The surface this nanobody covers is mostly helix. Its target, an EthD domain-containing protein from Roseobacteraceae, presents a helical face of charged and small side chains, bordered by a loop, a strand and part of another helix.

Target sequence: MLVRMAIFRGELPPENTADFTAHLETRMLPLIRDFPQITSVDALLPRGSDPSLADVQLILDMRYLDEDAMNAALASPQRAQNGEETKTLLALMQNPTVEHIVLRR

Starting nanobody: QVQLVESGGGLVQSGDSLRLSCTASGRLFSLMYLGWYRQAPGKRRELVADITPDNRTKYADSVKGRFTISRDNTKDTVYLQMNSLKPEDTAVYYCNAFNSSSDDMYWGKGTQVTVSS

The two are predicted to dock like this:
């Protein structure tokens, strides 16, 4: 089992929070669920953190059976299509970065 | 990393045309999603136009038919042709690039466009 986390860091202006949440729920998550060979995706919204992590706005927890499944999803047309939706989400933030980590269970 | 440098802004009269350019330094320009955003004082930053790596375009309703986005991958440059400018188009215009493989997003420093009546 592999977990690929996408960690979205930056500032989310209060006036953009509703659009951010709506775009995530109605556009991005449905498309990610359609990635070939993905087991699951969860959007994790912070409710508190240590101060050095206060700029984490979203973690996407994407799960795959193995590396072949993960690579198939990453190479898919559905992942390419998600690029436009990720661009839209990041444009609602200030100074955004997205960092990735791949974990095994 | 990628640095974006905008040029072509300025003060113009209503009805004039202006062409913005944004030149990228760095790698993989041809694979990037490119776009133009604008922000007027006291307003949210808004999308003006974007263009995909395969040249599909999208425009804000307020600029459709007047503005055209294009890209030249041989010069690592994205353009915004702005025709029939209105005072409402007055804003700082920002170039944007996004690498969907790495989820890296880059912004230019912006160029001012001011349209007087």
């Amino acid at each position: 089992m592999l977990v690929r986390m996408a960690i979205f860091r930056g500032e989310l202006p209060p006036e953009n929070t509703a659009d951010f949440t709506a775009h995530l729920e109605t556009r991005m998550l449905p498309l990610i669920r359609d990635f070939p060979q993905i087991t699951s995706v969860d959007a994790l919204l912070p409710r508190g953190s240590d101060p050095s992590l206060a700029d984490v706005q979203l973690i996407l927890d994407m799960r795959y059976l193995d590396e072949d499944a993960m690579n198939a999803a990453l190479a898919s047309p559905q992942r390419a299509q998600n690029g436009e939706e990720t661009k839209t989400l990041l444009a609602l933030m200030q100074n955004p970065t997205v960092e990735h980590i791949v974990l095994r269970r | 990393q990628v640095q974006l440098v905008e040029s072509g802004g300025g003060l113009v009269q209503s009805g004039d045309s202006l062409r913005l350019s944004c030149t990228a330094s760095g790698r993989l320009f041809s694979l990037m999603y490119l776009g133009w955003y604008r922000q007027a004082p006291g307003k949210r930053r808004e999308l003006v136009a974007d263009i995909t790596p395969d040249n599909r375009t999208k425009y804000a309703d307020s600029v459709k038919g007047r503005f055209t986005i294009s890209r030249d991958n041989t010069k690592d440059t994205v353009y915004l042709q702005m025709n029939s400018l209105k005072p409402e188009d007055t804003a700082v215009y920002y170039c944007n690039a996004f690498n969907s493989s790495s989820d890296d997003m880059y912004w230019g420093k912006g160029t001012q466009v001011t349209v007087s009546s």

Residues are numbered sequentially along each chain, not by an antibody scheme. All structures and outcomes here are computed, with nothing measured. At the start, the binder's CDR3 loop lies across target residues R79 to H100, while its Y37 and D50 meet target K87.

Q: Binder F98 rests on target G83, T86, K87 and L90, while its CDR3 neighbors S101 and S102 only graze the target. What do F98W, S101R and S102D do together?

A: Predicted affinity drops sharply, and no reliable pose emerges. Tryptophan may be too bulky against the helix, but the two new charges could also be responsible.

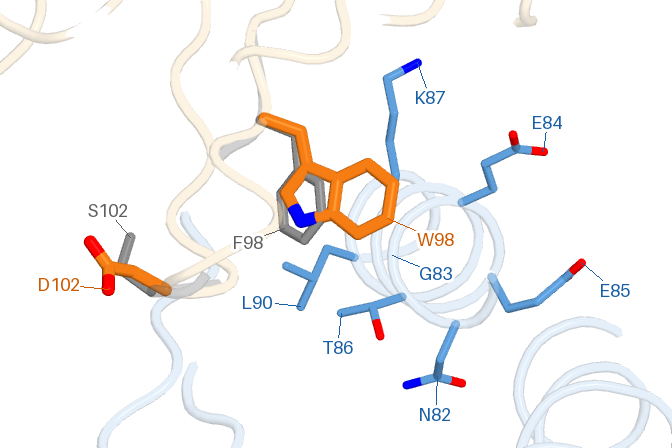
F98W and S102D are laid onto the earlier pose near target G83, T86, K87 and L90, with old side chains gray, new ones orange and target residues blue. Throughout, dashed lines are the polar contacts of just the one model drawn; the text counts only contacts that most of the models share.

Q: Binder M105, in CDR3, leans on target K87 and L90. How does M105F fare?

A: Predicted affinity increases, making this the best design so far. The ring keeps those contacts and reaches target A91 and P96, although binder Y37 and R45 each lose a hydrogen bond. Broader coverage of this largely nonpolar patch probably outweighs the loss.

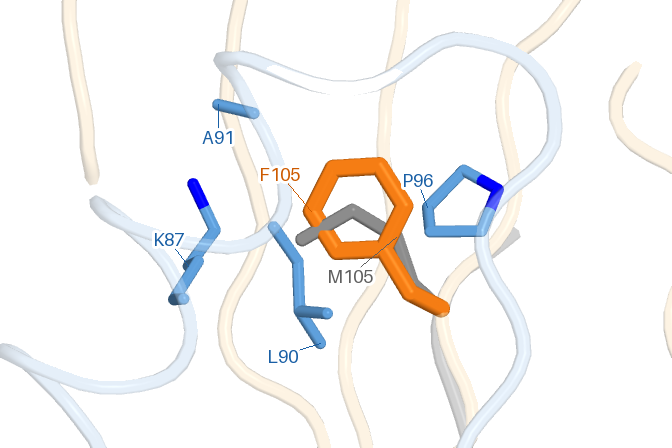
M105F is shown with target K87, L90, A91 and P96.

Q: Binder D103, also in CDR3, touches target V98 and hydrogen-bonds to H100, and F105 covers the patch around L90. What about D103G with F105D?

A: There is a large decrease in predicted affinity, with no dependable pose. Glycine removes a contacting side chain and aspartate puts charge on a greasy surface, so either could hurt.

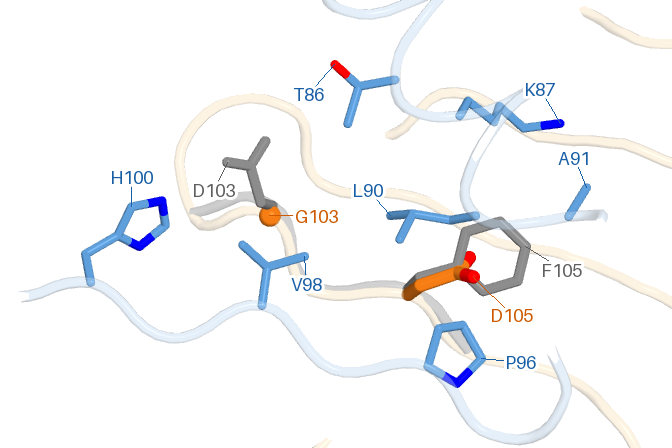
D103G and F105D are overlaid on the earlier pose near target L90, P96, V98 and H100.

Q: Binder Y33, in CDR1, lies against target E84 and K87. What if Y33I accompanies F105M, which replaces the ring beside target L90?

A: Predicted affinity is about unchanged, and neither change is kept. Isoleucine maintains the tyrosine's contacts. Methionine misses target P96, but the hydrogen bonds from binder Y37 and R45 return, so gains and losses may cancel.

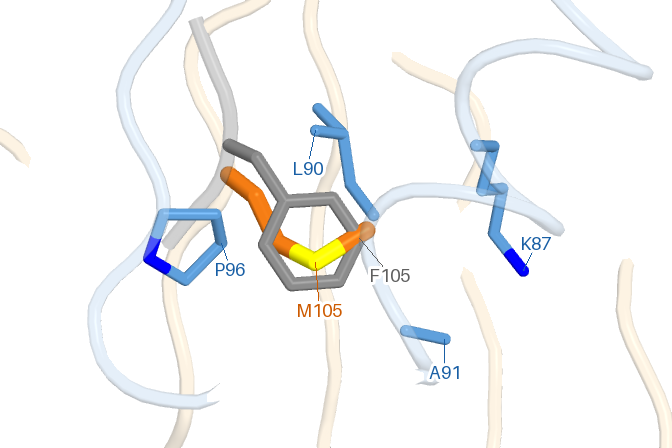
F105M appears beside target K87, L90, A91 and P96.

Q: Binder Y33, F98 and F105 all touch target K87. How do Y33K, F98I and F105P play out?

A: Predicted affinity falls steeply, and the binder finds no convincing placement. Three aromatic rings disappear, and the new lysine may repel the target's, but the effects cannot be separated.

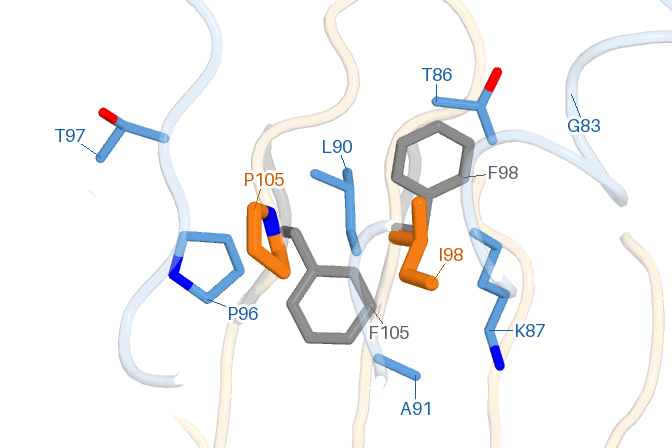
F105P and F98I are superimposed on the earlier pose near target G83, K87, L90 and P96.

Q: Binder F98 and F105 share contact with target K87 and L90. What follows from F98P and F105M?

A: Predicted affinity decreases greatly, leaving the pose uncertain. Earlier designs dock with methionine at 105, so suspicion falls on the proline, which removes an aromatic ring and constrains the backbone.

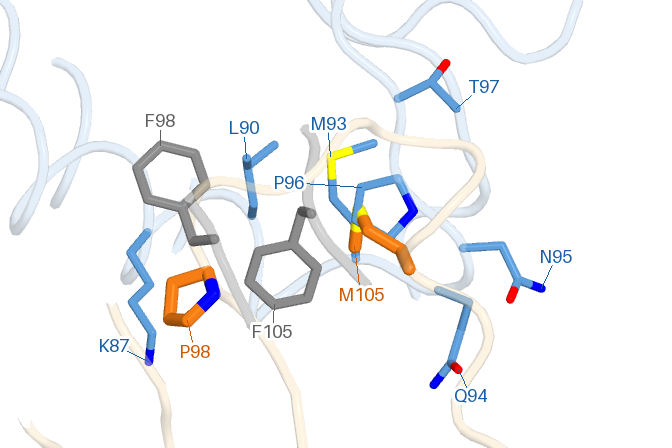
F98P and F105M are set on the earlier pose near target K87, L90 and P96.

Q: Binder D103 meets target V98 and H100. Does lengthening it with D103E matter?

A: Predicted affinity holds steady, and aspartate stays. Glutamate makes the same contacts, including the hydrogen bond to target H100, suggesting this spot has some room to spare.

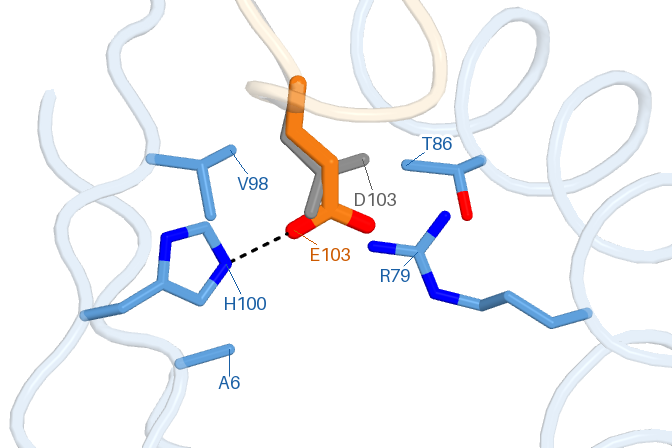
D103E is drawn with target R79, T86, V98 and H100.

Q: Binder L34, in CDR1, skims target K87, S102 skims V98 and H100, and F105 sits against L90. What comes of L34W, S102V and F105I?

A: The variant loses much of its predicted affinity and has no trustworthy pose. Tryptophan might disturb the nanobody's own packing, or isoleucine might cover the patch less well than a ring.

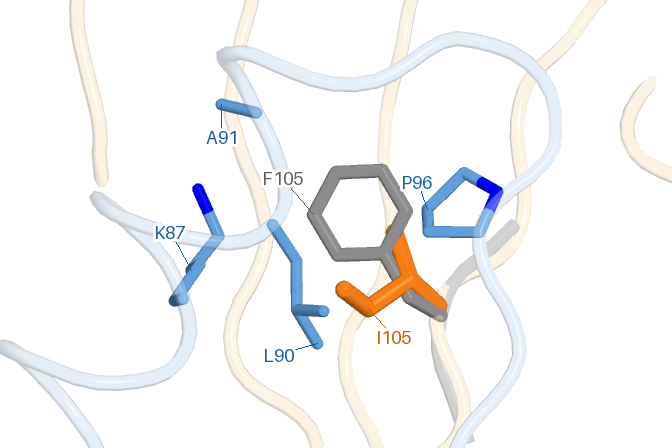
F105I is placed on the earlier pose beside target K87, L90, A91 and P96.

Q: Binder T52, in CDR2, brushes target E84, N99 in CDR3 has no stable contact, and F105 spans K87 to P96. What do T52F, N99L and F105M bring?

A: Predicted affinity decreases. Yet F52 settles against target E84, binder K58 gains a salt bridge to it, and methionine reaches the same residues as the ring did. L99 still makes no steady contact. These contacts leave the decline unexplained.

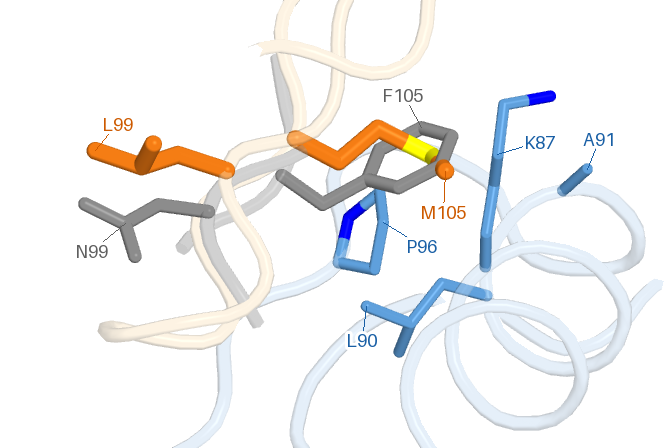
F105M and N99L are shown with target K87, L90, A91 and P96.

Q: Binder T52 lies at the fringe of target E84, and S100, in CDR3, lightly touches R79 and G83. What happens with T52F and S100N?

A: Predicted affinity rises, and both changes join the best design so far. F52 again meets target E84, and the salt bridge from binder K58 reappears. N100 hydrogen-bonds to target R79 and the backbone of A80. The polar amide seems well matched here, though the pair shares the credit.

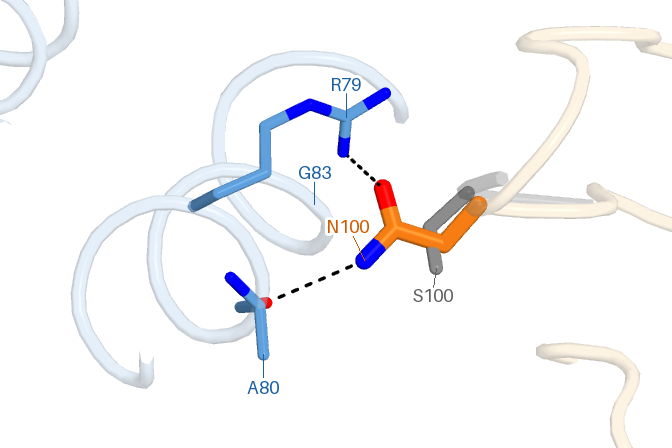
S100N is pictured with target R79, A80 and G83.

Q: Binder S102 grazes target V98 and H100, while F105 rests on K87, L90, A91 and P96. What is the effect of S102D and F105Y?

A: Predicted affinity plunges, and the pose is unreliable. Tyrosine's hydroxyl may fit poorly on the nonpolar patch. However, S102D also appears in the first variant, which likewise fails to settle, so the aspartate is a suspect too.

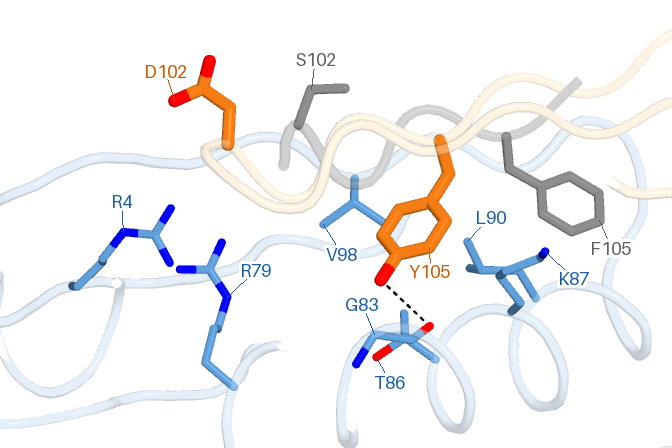
F105Y and S102D are shown near target R79, K87, L90 and V98.

Q: Binder K58, in CDR2, pairs with target E84, and N100 bonds to R79 and A80. Where do K58H and N100S lead?

A: They lead to a large fall in predicted affinity. Histidine has no steady target contact, and serine retains just the backbone bond to target R79. Binder Y33 also loses its hold on target A80 and G83. Weakening both polar attachments together is the likely cause.

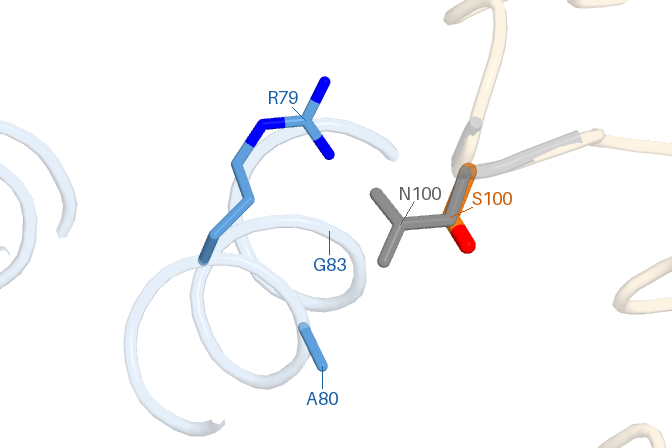
N100S is drawn beside target R79, A80 and G83.

Q: Binder F98 lies along the helix from target G83 to L90, with N100 nearby at R79 and A80. How do F98H and N100I perform?

A: Predicted affinity decreases sharply, with no credible pose. Histidine is smaller and more polar than phenylalanine, and isoleucine's side chain cannot hydrogen-bond. Either could loosen the loop's grip.

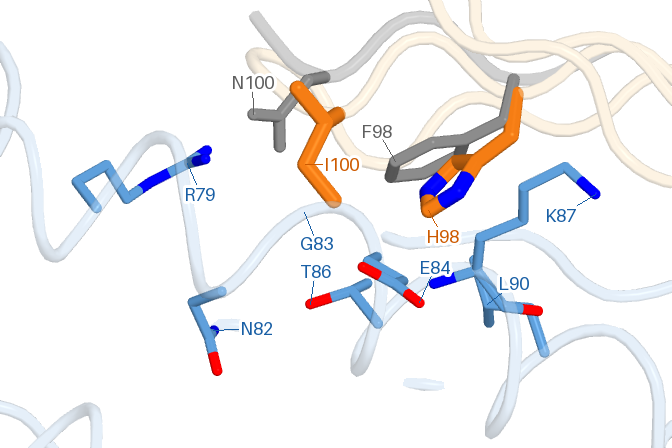
F98H and N100I are laid over the earlier pose near target R79, G83, K87 and L90.

Q: Binder G35, in CDR1, scarcely reaches target K87, and F52 leans on E84. What results from G35S and F52V?

A: Predicted affinity goes down. Serine gains a hydrogen bond to target K87, but valine makes no lasting contact, and binder Y33 slips off A80 and G83. The new bond apparently fails to offset the lost packing.

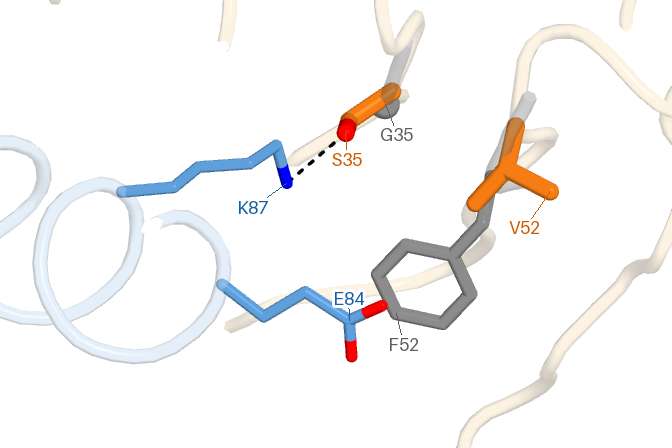
G35S and F52V appear with target E84 and K87.

Q: Binder Y33 now touches target A80, G83, E84 and K87, and S102 skims V98 and H100. Binder D103 contacts that same pair and forms a salt bridge with R79. What about Y33I, S102T and D103L?

A: Predicted affinity increases, and all three enter the best design so far. Leucine trades the polar bonds for packing on target T86 and V98. I33 touches only K87, T102 grazes V98, and binder Y37 regains its hydrogen bond to K87. A nonpolar side chain may suit the surface by V98, but no variant tests leucine alone.

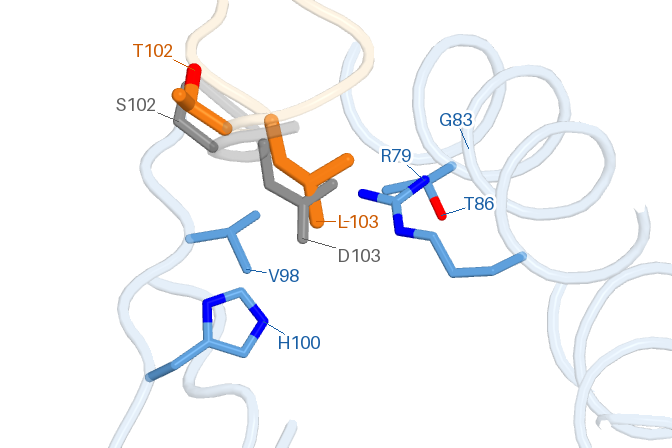
D103L and S102T are shown with target R79, G83, T86, V98 and H100.

Q: Binder F98 now sits on target G83 and K87, and L103 on T86 and V98. What do F98L and L103I produce?

A: They produce a steep decline in predicted affinity. L98 touches the same residues as the ring, while I103 shifts from target T86 toward H100. Binder Y37 and W107 lose hydrogen bonds to target K87 and the M93 backbone. Shape seems to matter even when both changes stay nonpolar.

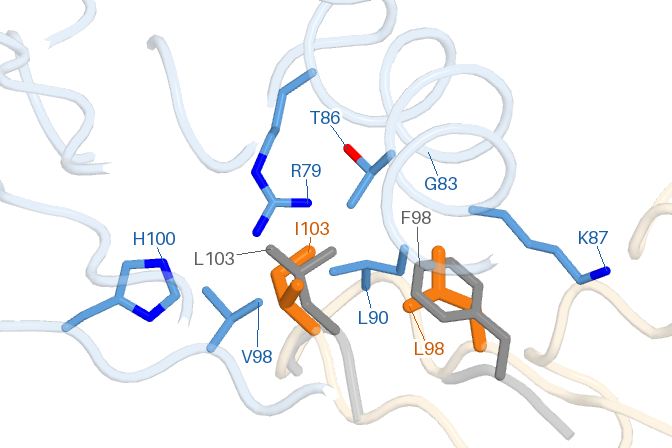
L103I and F98L are pictured near target G83, T86, K87, V98 and H100.

Q: Binder N100 bonds to target R79 and A80 and rests on G83, while L103 covers T86 and V98. How do N100R and L103Q turn out?

A: Predicted affinity is far lower. Arginine merely brushes target A80 and E84, glutamine keeps only V98, and binder F98 leaves G83. A long, positive side chain probably fits badly beside target R79, though glutamine may contribute.

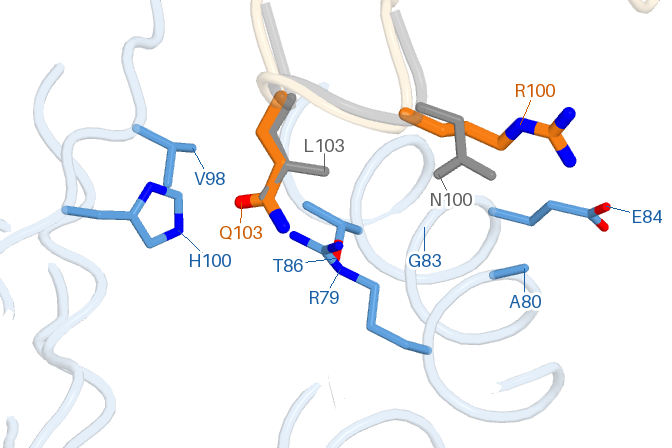
L103Q and N100R are drawn with target R79, A80, E84, T86 and V98.

Q: Binder S101 lightly touches target R79. What does S101T do?

A: Predicted affinity stays level, so serine remains. Threonine makes a backbone hydrogen bond to target R79, while binder R45 loses one to Q94. The extra methyl group appears to matter little.

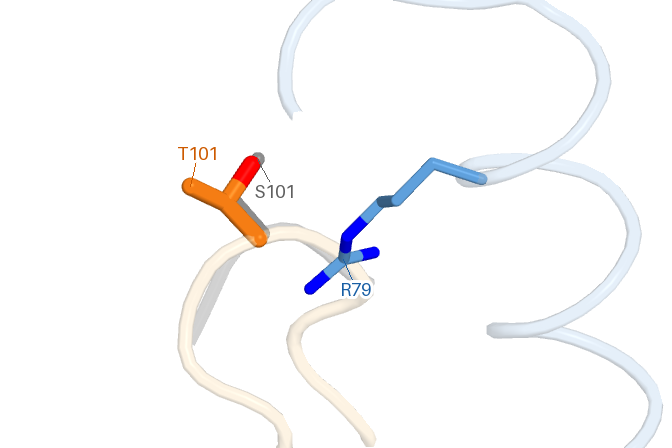
S101T is shown beside target R79.

The best design overall carries Y33I, T52F, S100N, S102T, D103L and M105F. Its predicted affinity is far above the starting design's, and its interface is modelled with confidence.

Final nanobody: QVQLVESGGGLVQSGDSLRLSCTASGRLFSLMILGWYRQAPGKRRELVADIFPDNRTKYADSVKGRFTISRDNTKDTVYLQMNSLKPEDTAVYYCNAFNNSTLDFYWGKGTQVTVSS

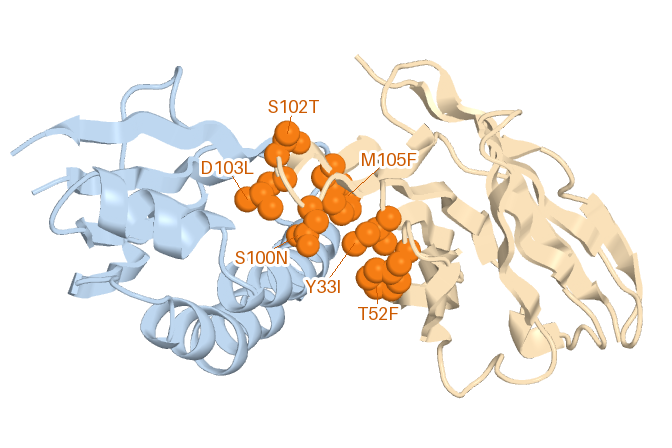
The whole final complex has the target in pale blue, the binder in pale orange and the side chains that differ from the start as orange spheres.

The predictions favor a binder that surrounds target K87, with a salt bridge from D50, hydrogen bonds from Y37 and N96, and packing from I33, F98 and F105. Phenylalanine at 105, covering target L90, A91 and P96, is the one gain traced to a single change. Phenylalanine also looks important at 98, where every replacement comes with a large predicted loss, though always alongside other changes.

Around that center, the predictions favor a ring at binder position 52 and positive charges at 56 and 58, all facing target E84. They favor asparagine at 100 for the backbone of target R79 and A80, and leucine at 103 for T86 and V98, although acids also fit there. Framework residues R44, R45 and W107 hold the edge at target E15, D19, M93 and Q94.

They argue against proline at binder position 98 or 105, aspartate at 102, aspartate or tyrosine at 105, and arginine or isoleucine at 100. Each of these is seen only in combination, so the warnings are tentative.